# Mutating a minibinder against a bacterial HD domain-containing protein

The target, an HD domain-containing protein: MDADFIQILNFLHKAEGLKRELRHSWLSDGRQESVAEHSWRMSLMGILLVPYIKQKINIAHLLQMIICHDLVEIEVVIQHNEADIFYMV

The starting binder: MPPEADEDDYEVILALMDFADAEDSVGGAELAIVFLVMVSDYADENGLSLSEVLRKFSEDDLRELLRRYEGRTPEEAREAFRRFLERVARR

Predicted starting complex, target first:
């Protein structure tokens, strides 16, 4: 495995923490939402709602933006790699 | 023919979906989703980008719009929404 692949594995390990990282948002039953749940729900909404949006949307780009939007929160977990995260494709 | 979305338009879509997700916890998700569709329709009908429509919106404006929508038929909501957007655009 090359160094870039090992870096991806380490990042995925850190990203597991987003299942426990809580947002300032609450579910309908009163439980606080995790970052991972937010990413999932946003992705589901994107997939289902794009056909109702008049503008031409690249769904792959939208989904990438959704994931990257929430990955900013991983900064709480990875203190030294913020810049690397923002430059990942 | 609808134009292709640019990066600012994608940011608008993300923000509206995030708002809809947050409103679901209080039973407002349906209203926020309908709002996204209405913003898209309004932009298309007026030859504007999504970002141009929402440039003047605040979070308080969005909450006020959702409050006005509550209890209305889809047709009443569309008309109320159109009048609301025209008012905000004049600011």
């Amino acid at each position: 495995m090359d160094a870039d692949f090992i870096q991806i594995l380490n990042f995925l390990h850190k990203a597991e923490g987003l299942k426990r990282e809580l947002r300032h948002s609450w579910l309908s039953d009163g439980r606080q939402e995790s970052v991972a749940e937010h990413s999932w729900r946003m992705s589901l909404m994107g997939i289902l709602l794009v056909p109702y949006i008049k503008q031409k949307i690249n769904i792959a780009h939208l989904l990438q933006m959704i994931i990257c939007h929430d990955l900013v929160e991983i900064e709480v977990v990875i203190q030294h790699n913020e810049a690397d995260i923002f430059y990942m494709v | 023919m609808p134009p292709e979305a640019d990066e600012d338009d994608y940011e608008v879509i993300l923000a509206l979906m995030d708002f809809a997700d947050a409103e679901d916890s209080v039973g407002g998700a349906e209203l926020a989703i309908v709002f996204l569709v209405m913003v898209s329709d309004y932009a298309d009908e007026n030859g504007l980008s999504l970002s141009e429509v929402l440039r003047k919106f605040s979070e308080d404006d969005l909450r006020e719009l959702l409050r006005r929508y509550e209890g209305r038929t889809p047709e009443e909501a569309r008309e109320a929404f159109r009048r609301f957007l025209e008012r905000v655009a004049r600011r």

Every structure and every effect on binding described here is predicted by computation, not measured.

## Helix packing and the loop around target K54

How does the S40A/L50A variant stack up against the starting design on predicted binding? Far behind it. Binder S40, in helix 2, rests against target I53 and hydrogen-bonds to Q55 and the K54 backbone, while binder L50, in helix 3, leans on Q55. With both trimmed to alanine, the binder cannot be placed reliably on the target.

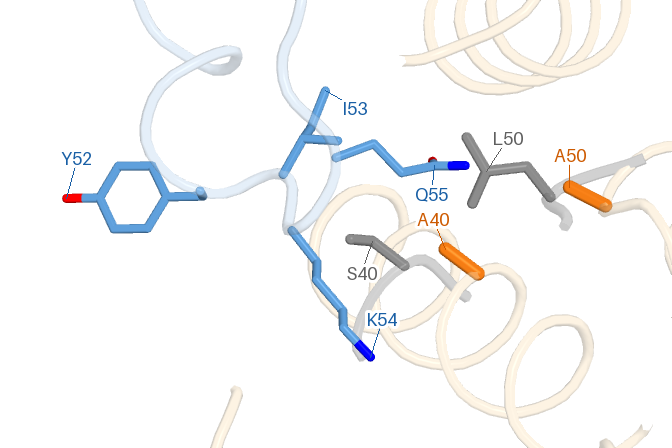
S40A/L50A near target I53, K54 and Q55, with old side chains gray, new ones orange and target residues blue. Dashes in these pictures mark polar contacts in a single prediction; some don't hold up in repeat predictions, and the text doesn't count them.

Would D24S/S40A help or hurt the modelled interaction? Neither, really. Binder position 24, in helix 1, gives up its salt bridge to target R41. Binder A40 still meets target I53 and bonds to Q55 through its backbone. Since S40A is tolerated here, the previous loss probably involves L50A, alone or in combination.

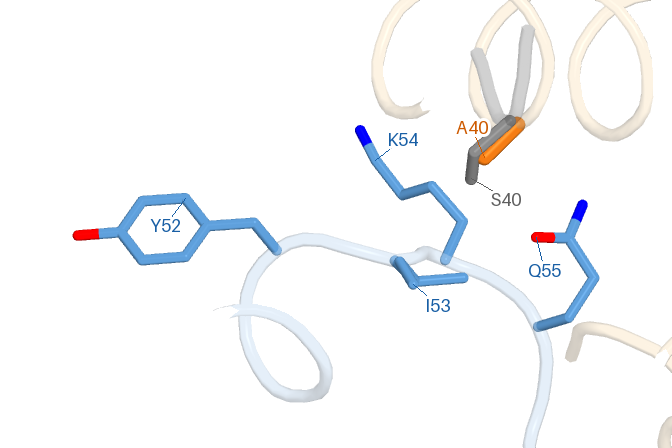
S40A beside target Y52, I53, K54 and Q55.

Does I33L reduce predicted binding? No, it increases it. In binder helix 2, isoleucine reaches only target L49, whereas leucine also reaches M45. Branching farther from the backbone probably helps it span this hydrophobic patch. This variant becomes the running best.

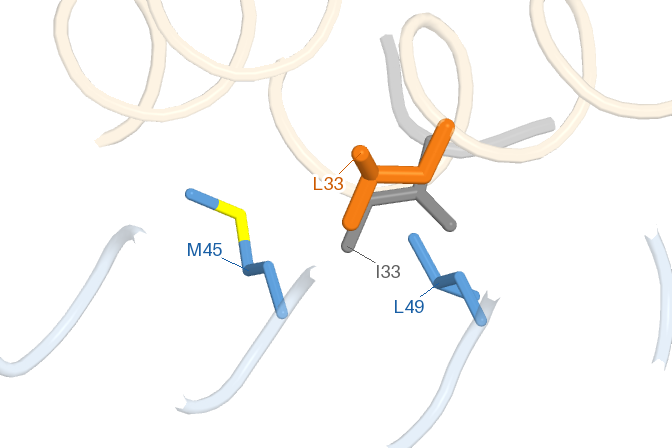
I33L with target M45 and L49.

True or false: E4D/A20L/D44H makes a weaker predicted binder. True, much weaker. In the binder's N-terminal loop, the shorter D4 loses the salt bridge to target K56. Binder L20 finds no lasting partner, and H44 lies against target K54 as D44 did. The lost bridge may contribute, but these mutations cannot be separated.

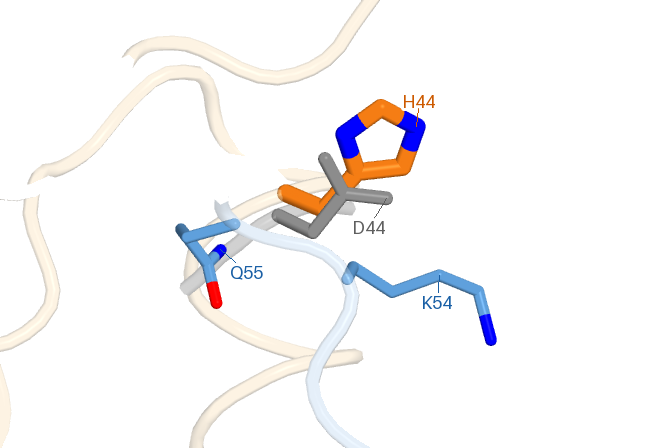
D44H near target K54 and Q55.

Predict the direction in which E11R/L33I/V34M shifts affinity. Neither direction; affinity is likely about unchanged. Binder R11 only grazes target M65, where E11 made firm contact, and binder position 34 stays off the target. Restoring I33 forfeits target M45, and the contacts do not explain why this costs so little. The running best keeps L33.

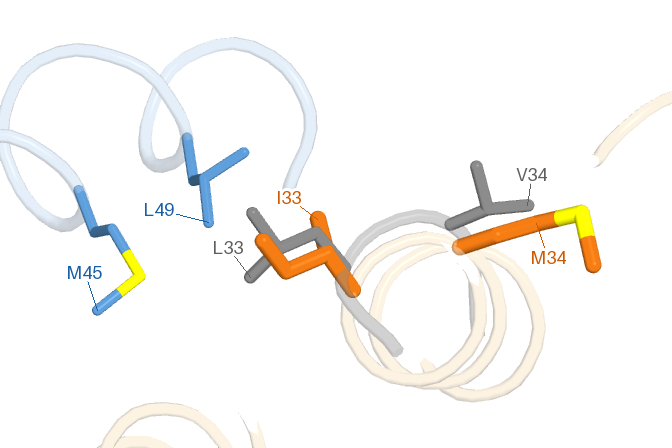
L33I/V34M with target M45 and L49.

In what direction, if any, would E7K/L36I/D41A move predicted binding? Downward. Binder K7 loses the glutamate's hydrogen bond to target H61, binder I36 loosens the contact with target I53, and binder A41 cannot form a salt bridge with target K54. Any of these losses could matter.

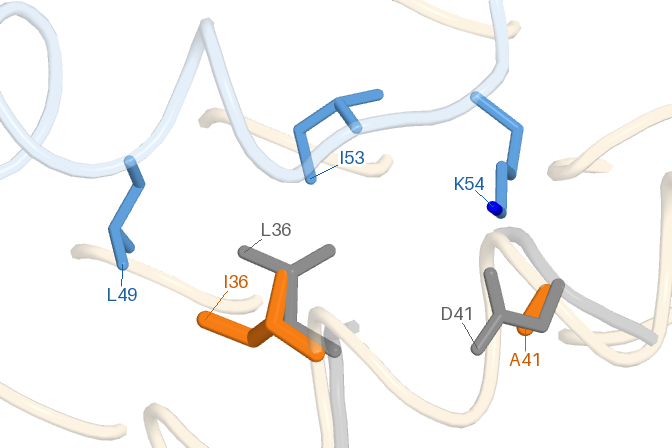
L36I/D41A near target L49, I53 and K54.

How does E7I/S40N compare with the running best on predicted binding? It falls far behind. Binder I7 exchanges the hydrogen bond to target H61 for contact with M65. Binder N40 bonds to the target backbone at Y52 and K54 but lets go of Q55. Asparagine may be too bulky where serine and alanine fit, though losing E7 could also be responsible.

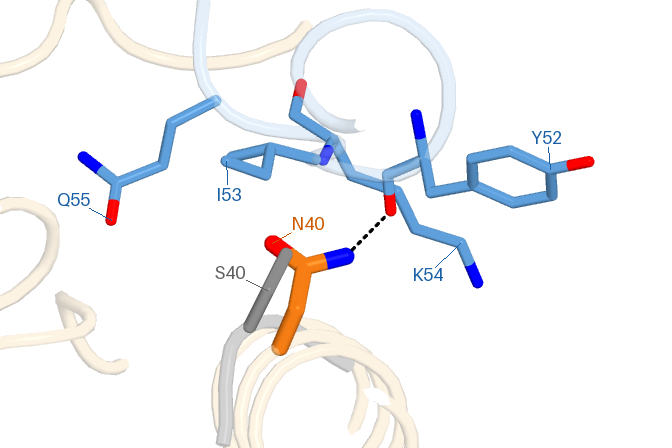
S40N beside target Y52, I53, K54 and Q55.

## Polar contacts and the binder's N-terminal loop

Would P2N/D18I/D41N help or hurt the modelled interaction? Hurt. Binder D18, in helix 1, forms a salt bridge with target R23 and a hydrogen bond to H38. Isoleucine can do neither, and instead sits against target M42 and H69. Binder N41 also loses the bridge to target K54, while N2 remains peripheral. Removing polar partners is a plausible cause.

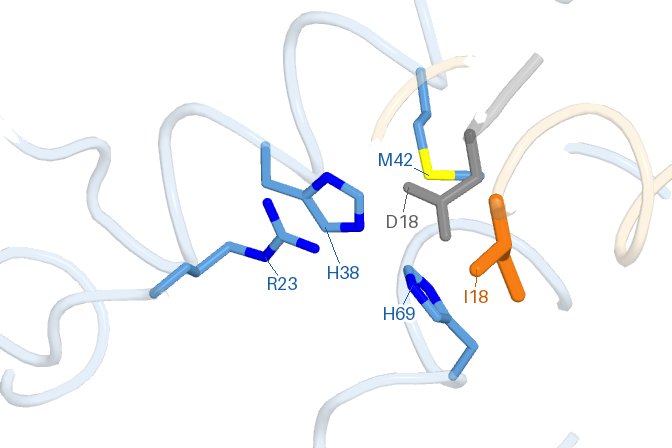
D18I among target R23, H38, M42 and H69.

Does D44A reduce predicted binding? No, binding holds. Alanine in binder helix 2 touches target K54 just as aspartate does, so the negative charge seems dispensable here. The running best is unchanged.

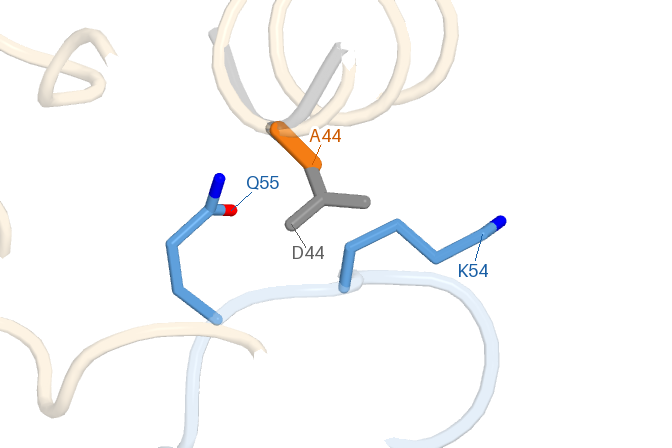
D44A near target K54 and Q55.

True or false: P2I weakens predicted binding. True. Binder P2 only brushes target K54, while isoleucine settles against Q55 and K56. The contacts do not explain the drop, but they show that added contact need not be an improvement.

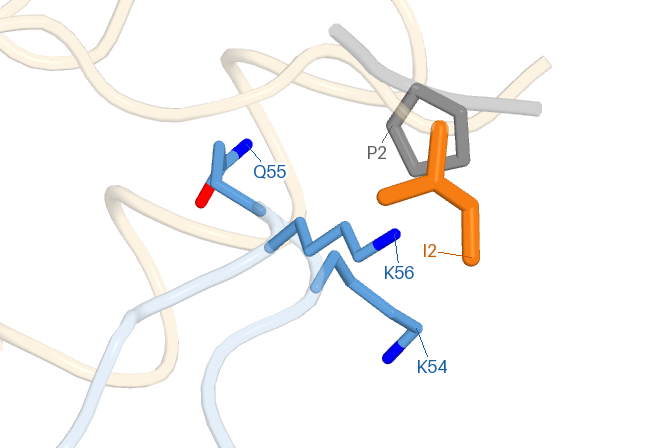
P2I with target K54, Q55 and K56.

## Helix 1 and its surroundings

Which way would you expect M17I/D44P to shift affinity? Neither way; it likely stays about level. Binder I17 keeps target M42 and M45 but no longer reaches G46 or I66, and binder P44 leaves target K54 to skim Q55. The two methionines may be the partners that matter most at position 17. Neither mutation is kept.

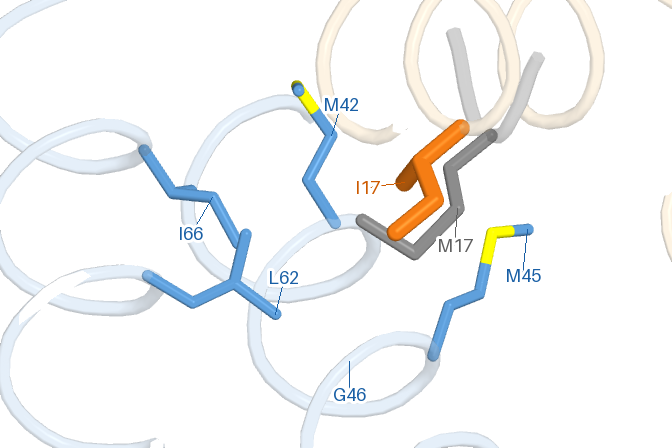
M17I among target M42, M45, G46, L62 and I66.

In what direction, if any, would E23Q/S25A move predicted binding? Upward. Binder position 23 has no consistent target contact either way. Binder S25 merely grazes target S28, whereas A25 rests against W26. A methyl group suits an aromatic neighbor and favors helix, which may explain the gain, though removing the charge at 23 could contribute. Both mutations join the running best.

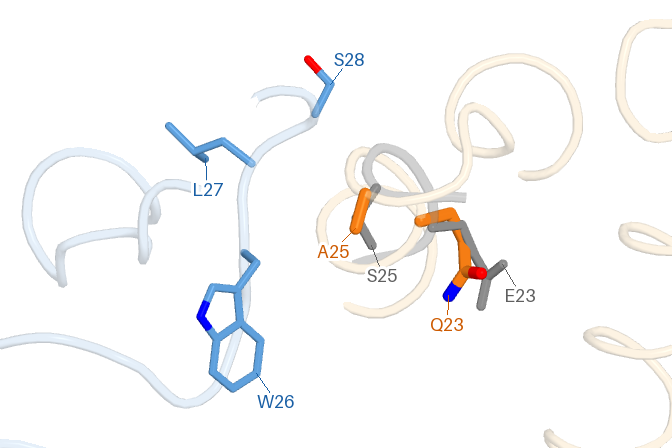
S25A/E23Q near target W26, L27 and S28.

How does Y10F/D18Q stack up against the running best on predicted binding? Behind it. Binder F10 still nestles among target I57, H61, L62 and M65, but lacks the hydroxyl that bonds to the N58 backbone. Binder Q18 gains a hydrogen bond to target H69 while losing the bonds to R23 and H38. Either mutation may carry the cost.

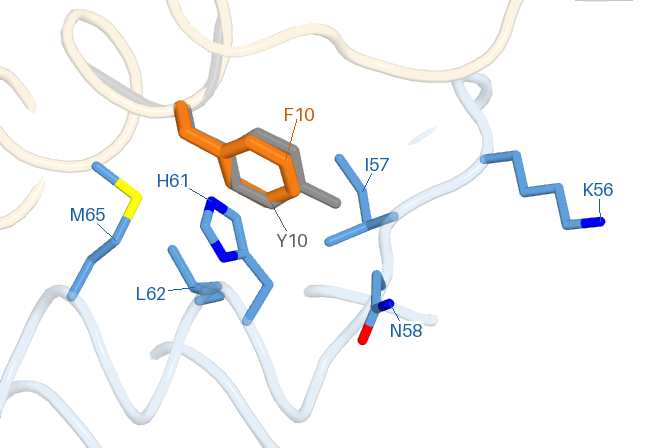
Y10F among target I57, N58, H61, L62 and M65.

Would P2L/P3R/D24E help or hurt the modelled interaction? Neither, really. Binder L2 makes only glancing contacts, and R3 preserves a backbone hydrogen bond to target K56 that needs no particular side chain. Binder E24 retains the salt bridge to target R41. With these bonds intact, little changes, and the running best stands.

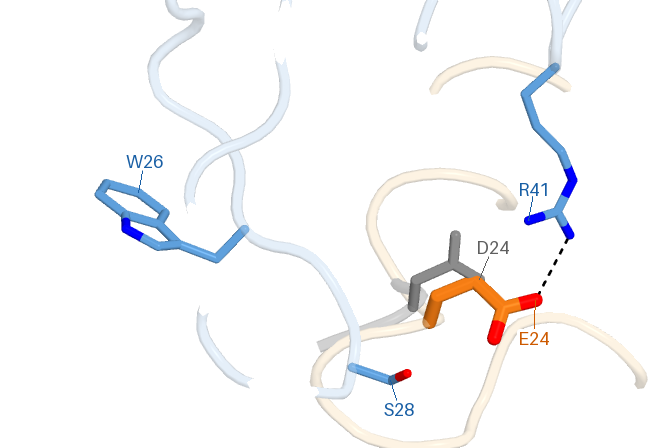
D24E with target W26, S28 and R41.

Does M17L/G28Q/D41S reduce predicted binding? No, it increases it. Binder L17 covers target M42 and M45 as methionine does, while binder A20 and I13 pick up target M45 and I57. Binder Q28 makes no lasting target contact, though replacing glycine may steady helix 2. Binder S41 gives up the salt bridge to target K54, so that bridge appears optional here. No single mutation can be credited, and all three are carried forward.

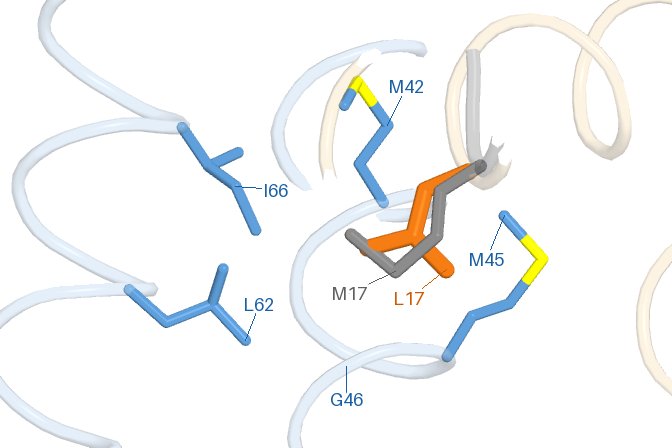
M17L among target M42, M45, G46, L62 and I66.

True or false: L17F/A25P/L33F makes a weaker predicted binder. True, by a wide margin. Binder F17 shifts off target M42 toward G46 and L49, so it now shares both M45 and L49 with binder F33. Binder P25 has only faint contact with target W26. Two rings may crowd this patch, and proline may distort helix 1.

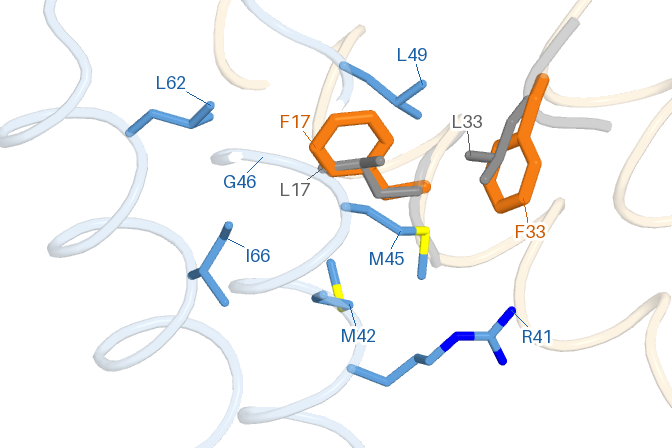
L17F/L33F near target M42, M45, G46 and L49.

## What the target wants

The best design overall carries M17L/E23Q/S25A/G28Q/I33L/D41S and is predicted to bind far better than the start.

Its sequence: MPPEADEDDYEVILALLDFADAQDAVGQAELALVFLVMVSSYADENGLSLSEVLRKFSEDDLRELLRRYEGRTPEEAREAFRRFLERVARR

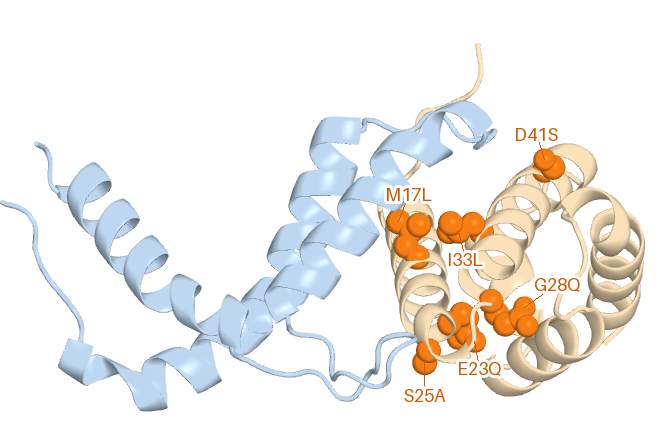
The whole final complex, with the target pale blue, the binder pale orange and side chains that differ from the start as orange spheres.

The predictions favor medium-sized aliphatic side chains over the target's hydrophobic surface. Binder L17 and L33 cover target M42, M45 and L49, with L33 the only gain traced to a single mutation. Binder I13 and L14 extend this cover toward target I57 and I66, L36 meets target I53, and L50 meets target Q55.

Around that core, the favored designs keep binder Y10 bonded to the target N58 backbone, and acids at binder positions 4, 7 and 18 facing target K56, H61 and R23. They have small residues at binder 25, against target W26, and at binder 40, beside target I53. Acids at binder 24, 41 and 44 appear optional.

The predictions disfavor isoleucine at binder position 2. On weaker evidence, because the mutations came in groups, they also argue against paired aromatic rings at 17 and 33, proline at 25, asparagine at 40 and alanine at 50.